Mutations of an antibody Fv against an ASCH domain-containing protein

An arginine on a β-strand, with other basic residues nearby and a helix bearing aromatic and aliphatic side chains alongside, marks this site on an ASCH domain-containing protein from Candidatus Giovannonibacteria. All structures and binding changes described here are computed predictions, not measurements. Residues are numbered sequentially along each chain.

Target sequence: MGGGEIELISNNWFNKIAMDHIAIMRKSWGLTDKILSGEKKIESRWYSAKFSPWDKIKKGDMVYFKNSGELVRIKSKVRRVVQFAGLNPKKVKEILYKYGKADGIENNKLSKFYARFKNKKYCILIFFRKSCRDKAV

Starting Fv: VH: QVQLVESGGGVVQPGRSLRLSCASSGFDFDFYNMHWVRQPPGKGLEWVAFISNNGSEKYYSDSVKGRFTISRDNSKNTVYLQMNSLRAEDTALYYCAREGQGYLPNVGLAYWGQGTLVTVSS VL: EIVLTQSPSSLSASVQDRVTITCRASQVINDDLAWFQQKPGKAPKLLIYAADKLESGVPSRFRGSGSGTDFTLTISSLQPEDFATYYCQQDDSYPWTFGGGTKVDIK

Folding the sequences together gives this model.
């Protein structure tokens, strides 16, 4: 899934490498594997308030993906950003059902993620292109 | 039915200002990034400006940077182009364009208005 | 700034001919290329995005190909309604840029 319970950290040094953004993913959701296969093309992040990287992430930035507790495995370049504020449950459902597949959410799981995010007020959709398989760090 | 309607064009003297508007309907306006593209009479297409769906990200061609400002009002489903310090080379038909619906990062400019003509002459 | 060079600048062809238009980018742009058709007095119409993806509602005789720096638009069987000017456009980097256009005349 692209976010919610695990962090996206901006302007960070990680293992002595400067990184624009680091997306930390739940391993059990298998989303990094879906990025590698090309099935997941969007990273979504959902918030109750305006947290980083709101209004800071832009086209050309790099996002590095890792599973929690593991090394960075994926380097990607941000190609397109769409941000929503003032969300209500109806709008959350519209976004999830429109973008969920590209975000790596299986159709039979959409209602679960709707329930998880329905009260969030902010969403960032990050459309990325995987640049290359990064060296594990 | 996606519809984009530009307005605000006209004939002005060099150095003056105009504000173009692009009224939209038939889609969830706040989902989409928007662009201005211009075409001088008898010439090719020139990209002018970009605004992200929430207005936080803006980019301009070098030919207009510092003189033009793109903006949007999502409550009115409208994109604007404020054009200051107009020059003869700004004479063109100005199109408003919306990005496509696809999930790829490079979805193209799928919807265009009819354009509004700006003529800058003494 | 990325320069797109289209070739040829104009051509004439007969109905049912295969037409090929090329676009060369001044630097690598991966698949960040689109093709547009423009008829006189009309707004441009998107034909192809992401180098080879056919836009909804566009006839299957239009095909985009290429990646990196060299791209091609092919019309497999030219129809009378295909009289138009064709533009390539890159969306890899700002500022976005268009090619100079290729005018296709139907004989």
């Amino acid at each position: 899934m692209g976010g919610g319970e695990i962090e996206l950290i901006s302007n960070n040094w990680f293992n002595k490498i400067a990184m624009d953004h680091i997306a930390i993913m739940r391993k059990s959701w298998g989303l990094t594997d879906k990025i590698l296969s090309g099935e997941k093309k969007i990273e979504s992040r959902w918030y109750s308030a305006k947290f980083s990287p709101w209004d800071k992430i832009k086209k050309g930035d790099m996002v590095y993906f890792k599973n929690s507790g593991e090394l960075v495995r994926i380097k990607s370049k941000v190609r397109r950003v769409v941000q929503f504020a003032g969300l209500n449950p109806k709008k959350v459902k519209e976004i999830l059902y429109k973008y969920g597949k590209a975000d790596g959410i299986e159709n039979n799981k959409l209602s679960k993620f709707y329930a998880r995010f329905k009260n969030k007020k902010y969403c960032i959709l990050i459309f990325f292109r995987k640049s290359c398989r990064d060296k594990a760090v | 039915q996606v519809q984009l309607v530009e307005s605000g064009g006209g004939v002005v003297q060099p150095g003056r200002s105009l504000r173009l508007s692009c009224a939209s309907s038939g889609f969830d306006f706040d989902f989409y990034n928007m662009h201005w593209v211009r075409q001088p009479p008898g010439k090719g297409l020139e990209w002018v400006a970009f605004i992200s769906n929430n207005g936080s990200e803006k980019y301009y061609s070098d030919s207009v940077k510092g003189r033009f400002t793109i903006s949007r009002d999502n409550s009115k489903n409208t994109v604007y182009l404020q054009m200051n310090s107009l020059r003869a080379e700004d004479t063109a038909l100005y199109y408003c364009a919306r990005e496509g619906q696809g999930y790829l990062p490079n979805v193209g400019l799928a919807y265009w208005g009819q354009g509004t003509l700006v003529t800058v002459s003494s | 700034e990325i320069v797109l060079t289209q070739s040829p600048s104009s051509l004439s062809a007969s109905v049912q001919d295969r037409v090929t238009i090329t676009c060369r980018a001044s630097q690598v742009i991966n698949d960040d290329l689109a093709w547009f058709q423009q008829k006189p007095g009309k707004a441009p119409k998107l034909l192809i995005y992401a180098a080879d993806k056919l836009e909804s509602g566009v006839p299957s005789r239009f095909r985009g190909s290429g990646s990196g720096t060299d791209f091609t638009l092919t019309i497999s069987s030219l129809q009378p309604e295909d009289f138009a000017t064709y533009y390539c456009q890159q969306d890899d980097s700002y500022p976005w840029t268009f090619g100079g256009g290729t005018k296709v005349d139907i004989k």

In the starting model, that arginine, target R80, forms a salt bridge with heavy-chain E99. Heavy-chain F31 rests against target F84 and the helix spanning K91 to Y99, while light-chain aspartates pair with target R79 and R129.

1. With heavy-chain F31->N + V107->Y, predicted association with the target deteriorates sharply. No reliable binding pose emerges. In the starting design, heavy-chain F31 lies against target F84, K91, I95, K98 and Y99, a surface of rings and hydrocarbon that a small polar amide would cover poorly. Heavy-chain V107 only grazes target R80, and tyrosine may be too bulky there. Either mutation could be responsible, and neither is kept.

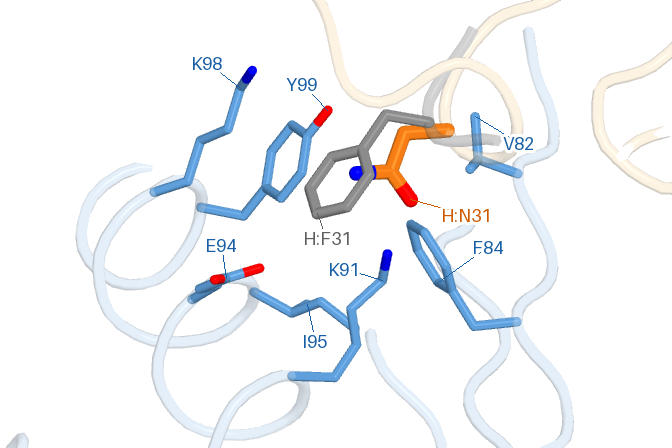
Heavy-chain F31->N overlaid on the earlier pose near target F84, I95 and Y99, with the old side chain gray, the new one orange and target residues blue. Dashes in these pictures mark polar contacts in a single prediction; the discussion ignores those that don't recur across predictions.

2. Heavy-chain N33->H + Y103->T raises binding, according to the model. Heavy-chain N33 only skims target R80 to V82, whereas histidine hydrogen-bonds to the backbone of V81 and packs against V82. Its ring probably suits a strand that offers both polar backbone and a nonpolar side chain. At heavy-chain 103, packing shifts from target Y99 and A102 to K98 and Y99. Although heavy-chain G102 loses its backbone hydrogen bond to target R80, this mutant becomes the best design so far.

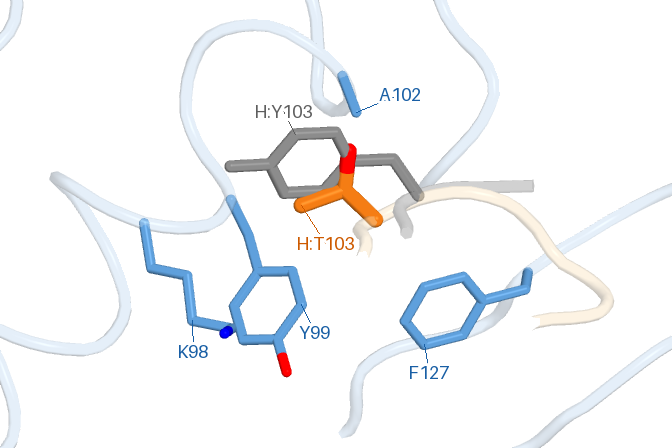
Heavy-chain Y103->T with target K98, Y99, A102 and F127.

3. If heavy-chain F31->W + light-chain D32->I is introduced, predicted binding falls steeply. The model cannot place this Fv with confidence. Tryptophan may be too large where heavy-chain F31 meets target F84, K91 and I95, and isoleucine cannot replace the salt bridges from light-chain D32 to target R79 and R129. The two effects cannot be separated, and both mutations are dropped.

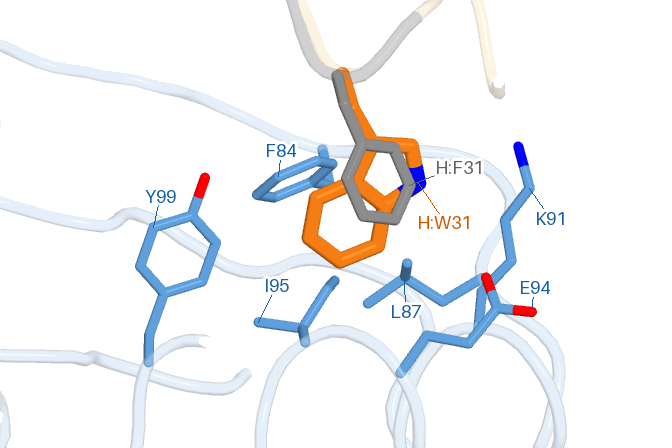
Heavy-chain F31->W overlaid on the earlier pose near target F84, K91 and I95.

4. Heavy-chain E99->Y + T103->F, compared with the best design so far, is predicted to reduce affinity greatly. No dependable pose is found. The mutant gives up the salt bridge from heavy-chain E99 to target R80 and puts a ring where heavy-chain T103 meets target K98 and Y99. Since the starting design accommodates tyrosine at 103, the lost charge seems the likelier cause. The pair is discarded.

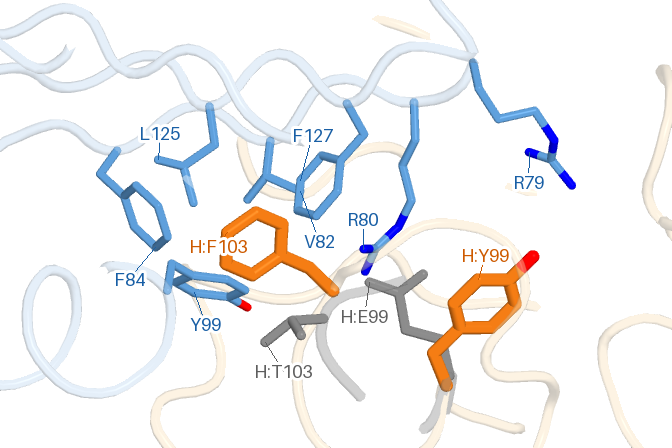
Heavy-chain E99->Y + T103->F overlaid on the earlier pose near target R80, Y99 and F127.

5. With heavy-chain H33->Y + S56->A, modelled association weakens. Tyrosine preserves the histidine's contacts with target V81 and V82 and also reaches R80. Alanine, however, lacks the hydroxyl that heavy-chain S56 offers to target D55, and heavy-chain N53 loses its packing against target V82. These losses may outweigh new contacts from heavy-chain N106 to target R79 and from light-chain D32 to target K59. Heavy-chain H33 and S56 stay.

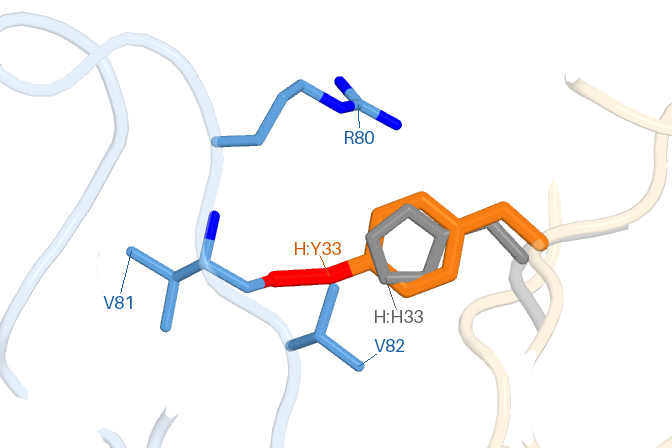
Heavy-chain H33->Y with target R80, V81 and V82.

6. Heavy-chain N53->L + V107->Y lowers binding drastically, according to the model. The pose becomes too uncertain to read. Heavy-chain N53 packs against target V82 and hydrogen-bonds to the backbone of Q83, a bond that a leucine side chain cannot make. Tyrosine at heavy-chain 107, near target R80, is shared with mutant 1 and is suspect, though never tested alone. Neither mutation is retained.

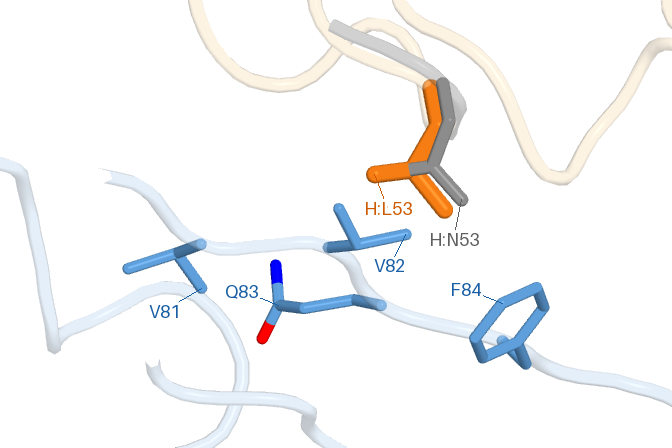
Heavy-chain N53->L overlaid on the earlier pose near target V82, Q83 and F84.

7. If heavy-chain S56->T + light-chain N30->T is introduced, predicted binding stays about level. Heavy-chain T56 keeps the hydrogen bond to target D55 and adds some packing, consistent with a small hydroxyl-bearing residue being sufficient. Light-chain 30 only brushes target R129 in either form. New contacts from heavy-chain T103 to target A102 and from the light-chain D92 backbone to target R79 bring no clear gain, so the best design so far stands.

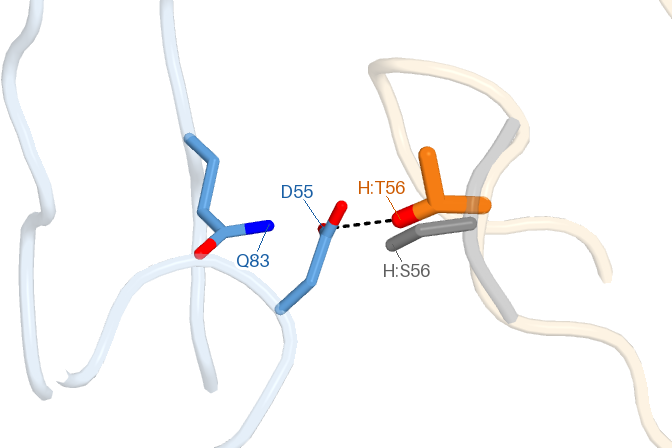
Heavy-chain S56->T with target D55 and Q83.

8. Heavy-chain D30->Y + T103->V is predicted to reduce affinity relative to the best design so far. Tyrosine trades the salt bridge with target K91 for packing against F84 and A85 and a hydrogen bond to the A85 backbone. Heavy-chain F31 also loses contact with target K91. Valine, though shaped like threonine, leaves target K98 and Y99 and only grazes K41 and A102. A loosened hold on the helix plausibly explains the decline, and the mutant is set aside.

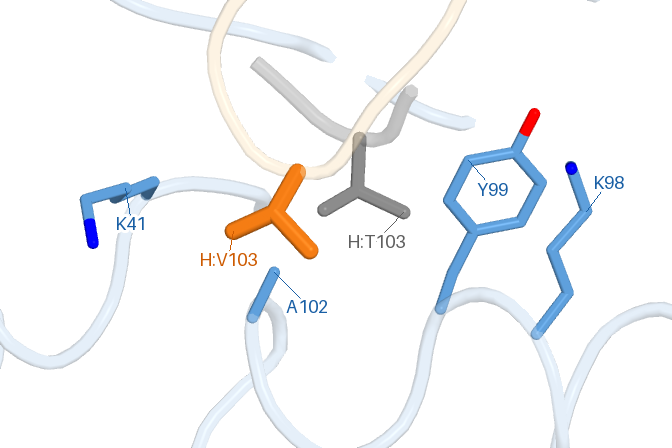
Heavy-chain T103->V with target K41, K98, Y99 and A102.

9. With heavy-chain D30->E + E57->T, predicted association deteriorates. Glutamate keeps the salt bridge to target K91, and threonine gives up only a marginal contact with target K58, so the contacts do not readily explain the result. Removing an acid near a basic surface may contribute. Heavy-chain D30 and E57 remain.

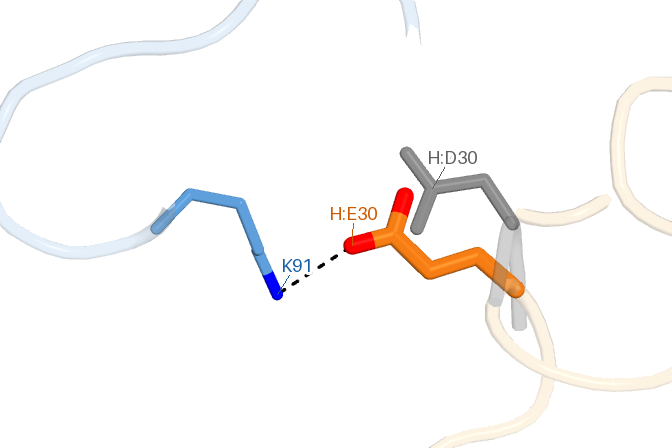
Heavy-chain D30->E with target K91.

10. Heavy-chain G102->S + N106->D increases binding, according to the model. Where glycine is only just in reach of target R80, serine makes a backbone hydrogen bond to it, hydrogen-bonds to target K98 and packs against Y99. Heavy-chain N106 has no consistent partner, but the similarly sized aspartate forms salt bridges with target R79 and R129. Heavy-chain P105 also gains contact with target F128. Both mutations plausibly help, and both are carried forward.

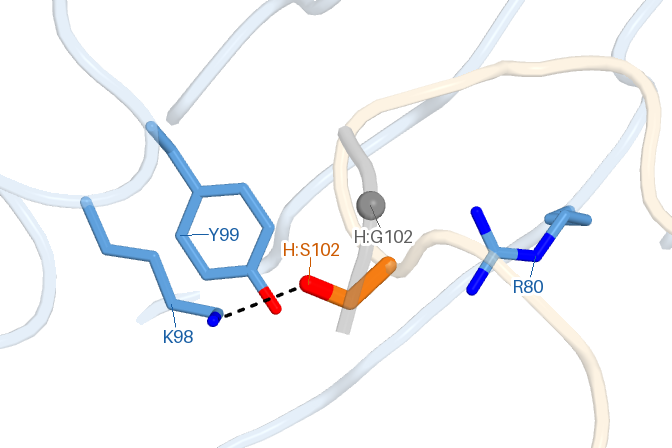
Heavy-chain G102->S with target R80, K98 and Y99.

11. If heavy-chain S102->N + P105->Y is introduced, predicted binding drops far. Serine's contacts with target R80, K98 and Y99 vanish, as does proline's packing against K41, R79 and F128, leaving both new residues merely skimming R79. Heavy-chain T103 loses target K98, and heavy-chain L104 loses its backbone bond to target R80, against a gained hydrogen bond from heavy-chain Y32 to target K98. Such widespread change suggests that CDR-H3 shifts, perhaps for want of proline's rigidity. The mutant is not kept.

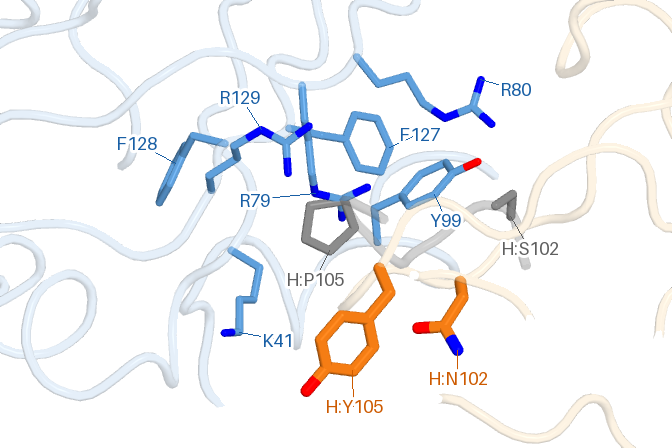
Heavy-chain S102->N + P105->Y with target K41, R79, R80 and Y99.

12. Heavy-chain L104->S + light-chain N30->D is predicted to enhance affinity over the best design so far. Heavy-chain 104 bonds to target R80 through its backbone in both forms, so the leucine side chain appears dispensable. Light-chain N30 only grazes target K77, whereas aspartate forms a salt bridge with it, the most evident source of the gain. Heavy-chain S102 loses its contacts with target K98 and Y99, and heavy-chain T103 also leaves K98, yet the mutant becomes the best design so far.

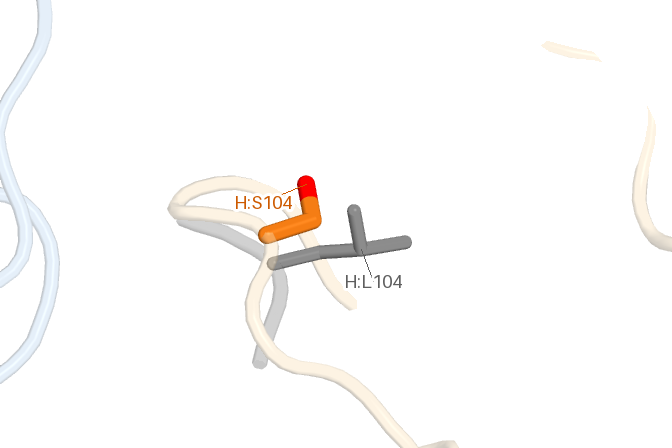
Heavy-chain L104->S, with no target residue close enough to be drawn.

13. With heavy-chain N53->Y + S102->D, modelled association deteriorates severely. No trustworthy pose results. As in mutant 6, the heavy-chain N53 amide beside target V82 and Q83 gives way to a larger side chain. Heavy-chain S102 lightly touches target R80, Y99 and F127, and a charge may be poorly accommodated beside those rings, even with arginine nearby. Neither explanation is isolated, and both mutations are dropped.

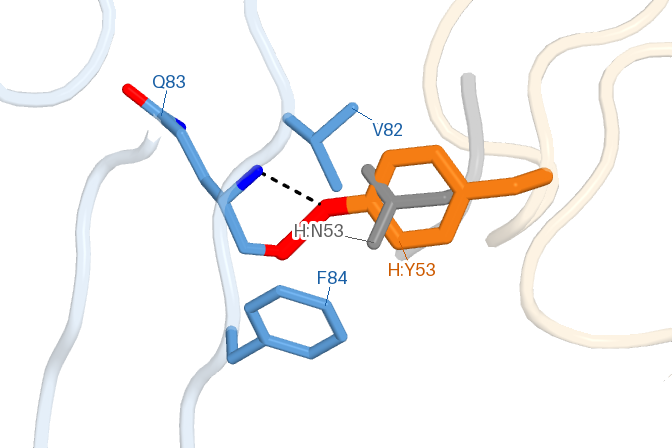
Heavy-chain N53->Y with target V82, Q83 and F84.

14. Heavy-chain P105->E + D106->L lowers binding, according to the model. Glutamate forms a salt bridge with target K41 but abandons proline's broad packing against R79 and F127 to R129. Leucine lies against target R79 and R80 but cannot supply the salt bridges to R79 and R129. Heavy-chain S104 and V107 also lose their contacts with target R80. Moving the acid by one position apparently does not compensate, and heavy-chain P105 and D106 stay.

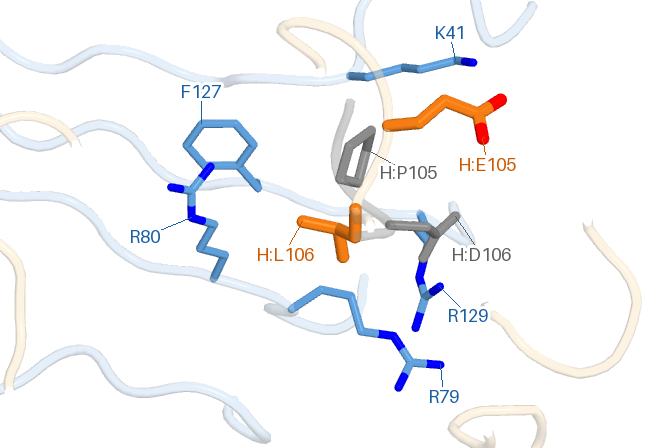
Heavy-chain P105->E + D106->L near target K41, R79 and R129, with the earlier binder overlaid on the new pose.

15. If heavy-chain F31->M + S102->L is introduced, predicted binding is essentially unchanged. Methionine retains packing against target F84, E94, K98 and Y99 but loses K91 and I95. Leucine improves on serine's light contacts, packing against target K98 and Y99 and bonding to R80 through its backbone. The heavy-chain Q101 backbone also bonds to target R80, while heavy-chain D28 approaches the like-charged target E94. Gains and losses may cancel, and the mutant is not adopted.

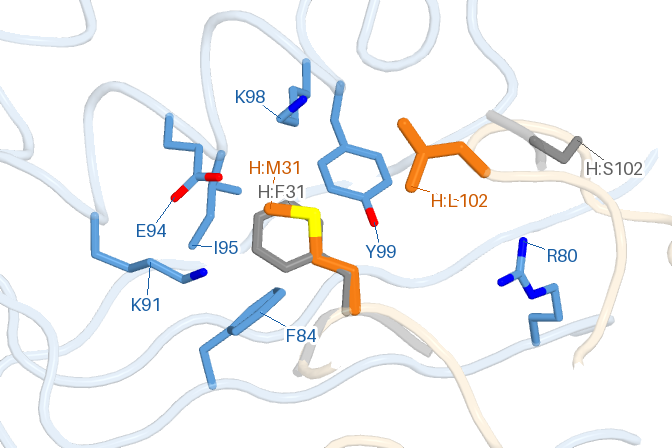
Heavy-chain F31->M + S102->L with target R80, F84, K98 and Y99.

The best design overall is mutant 12, which carries heavy-chain N33->H + G102->S + Y103->T + L104->S + N106->D and light-chain N30->D. It is predicted to bind far better than the starting Fv, with a confidently modelled interface.

Final Fv: VH: QVQLVESGGGVVQPGRSLRLSCASSGFDFDFYHMHWVRQPPGKGLEWVAFISNNGSEKYYSDSVKGRFTISRDNSKNTVYLQMNSLRAEDTALYYCAREGQSTSPDVGLAYWGQGTLVTVSS VL: EIVLTQSPSSLSASVQDRVTITCRASQVIDDDLAWFQQKPGKAPKLLIYAADKLESGVPSRFRGSGSGTDFTLTISSLQPEDFATYYCQQDDSYPWTFGGGTKVDIK

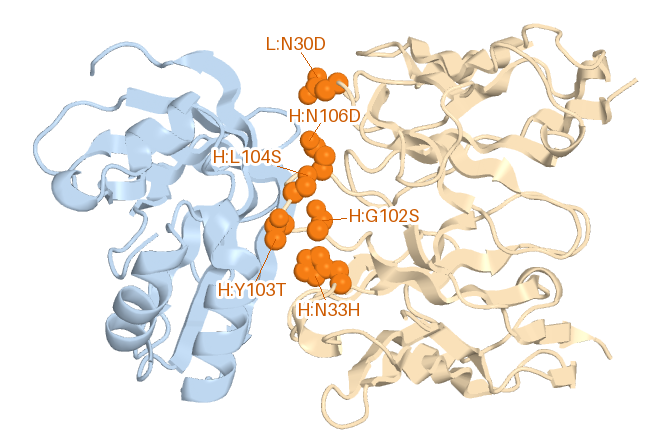
The final complex, with the target pale blue, the binder pale orange and side chains that differ from the start shown as orange spheres.

Because mutations come in pairs, preferences at single positions are inferences. Above all, the predictions favor acids placed opposite the target's basic residues: heavy-chain E99 against target R80, heavy-chain D106 and light-chain D31 and D32 against target R79 and R129, and light-chain D30 against target K77. Heavy-chain D30 and E57 and light-chain D91 extend this pattern to target K91, K58 and K59, respectively.

The surface formed by target F84 and the helix favors a medium-sized hydrophobic residue at heavy-chain 31, either phenylalanine or possibly methionine. The target strand from V81 to Q83 suits heavy-chain H33 and N53, which both pack and hydrogen-bond to its backbone. In CDR-H3, the predictions favor serine or possibly leucine at 102, threonine at 103, a backbone bond from 104 to target R80, and proline at 105. They argue against removing the paired acids, replacing heavy-chain P105, enlarging heavy-chain N53 or V107, and placing asparagine or tryptophan at heavy-chain 31 or asparagine or aspartate at heavy-chain 102.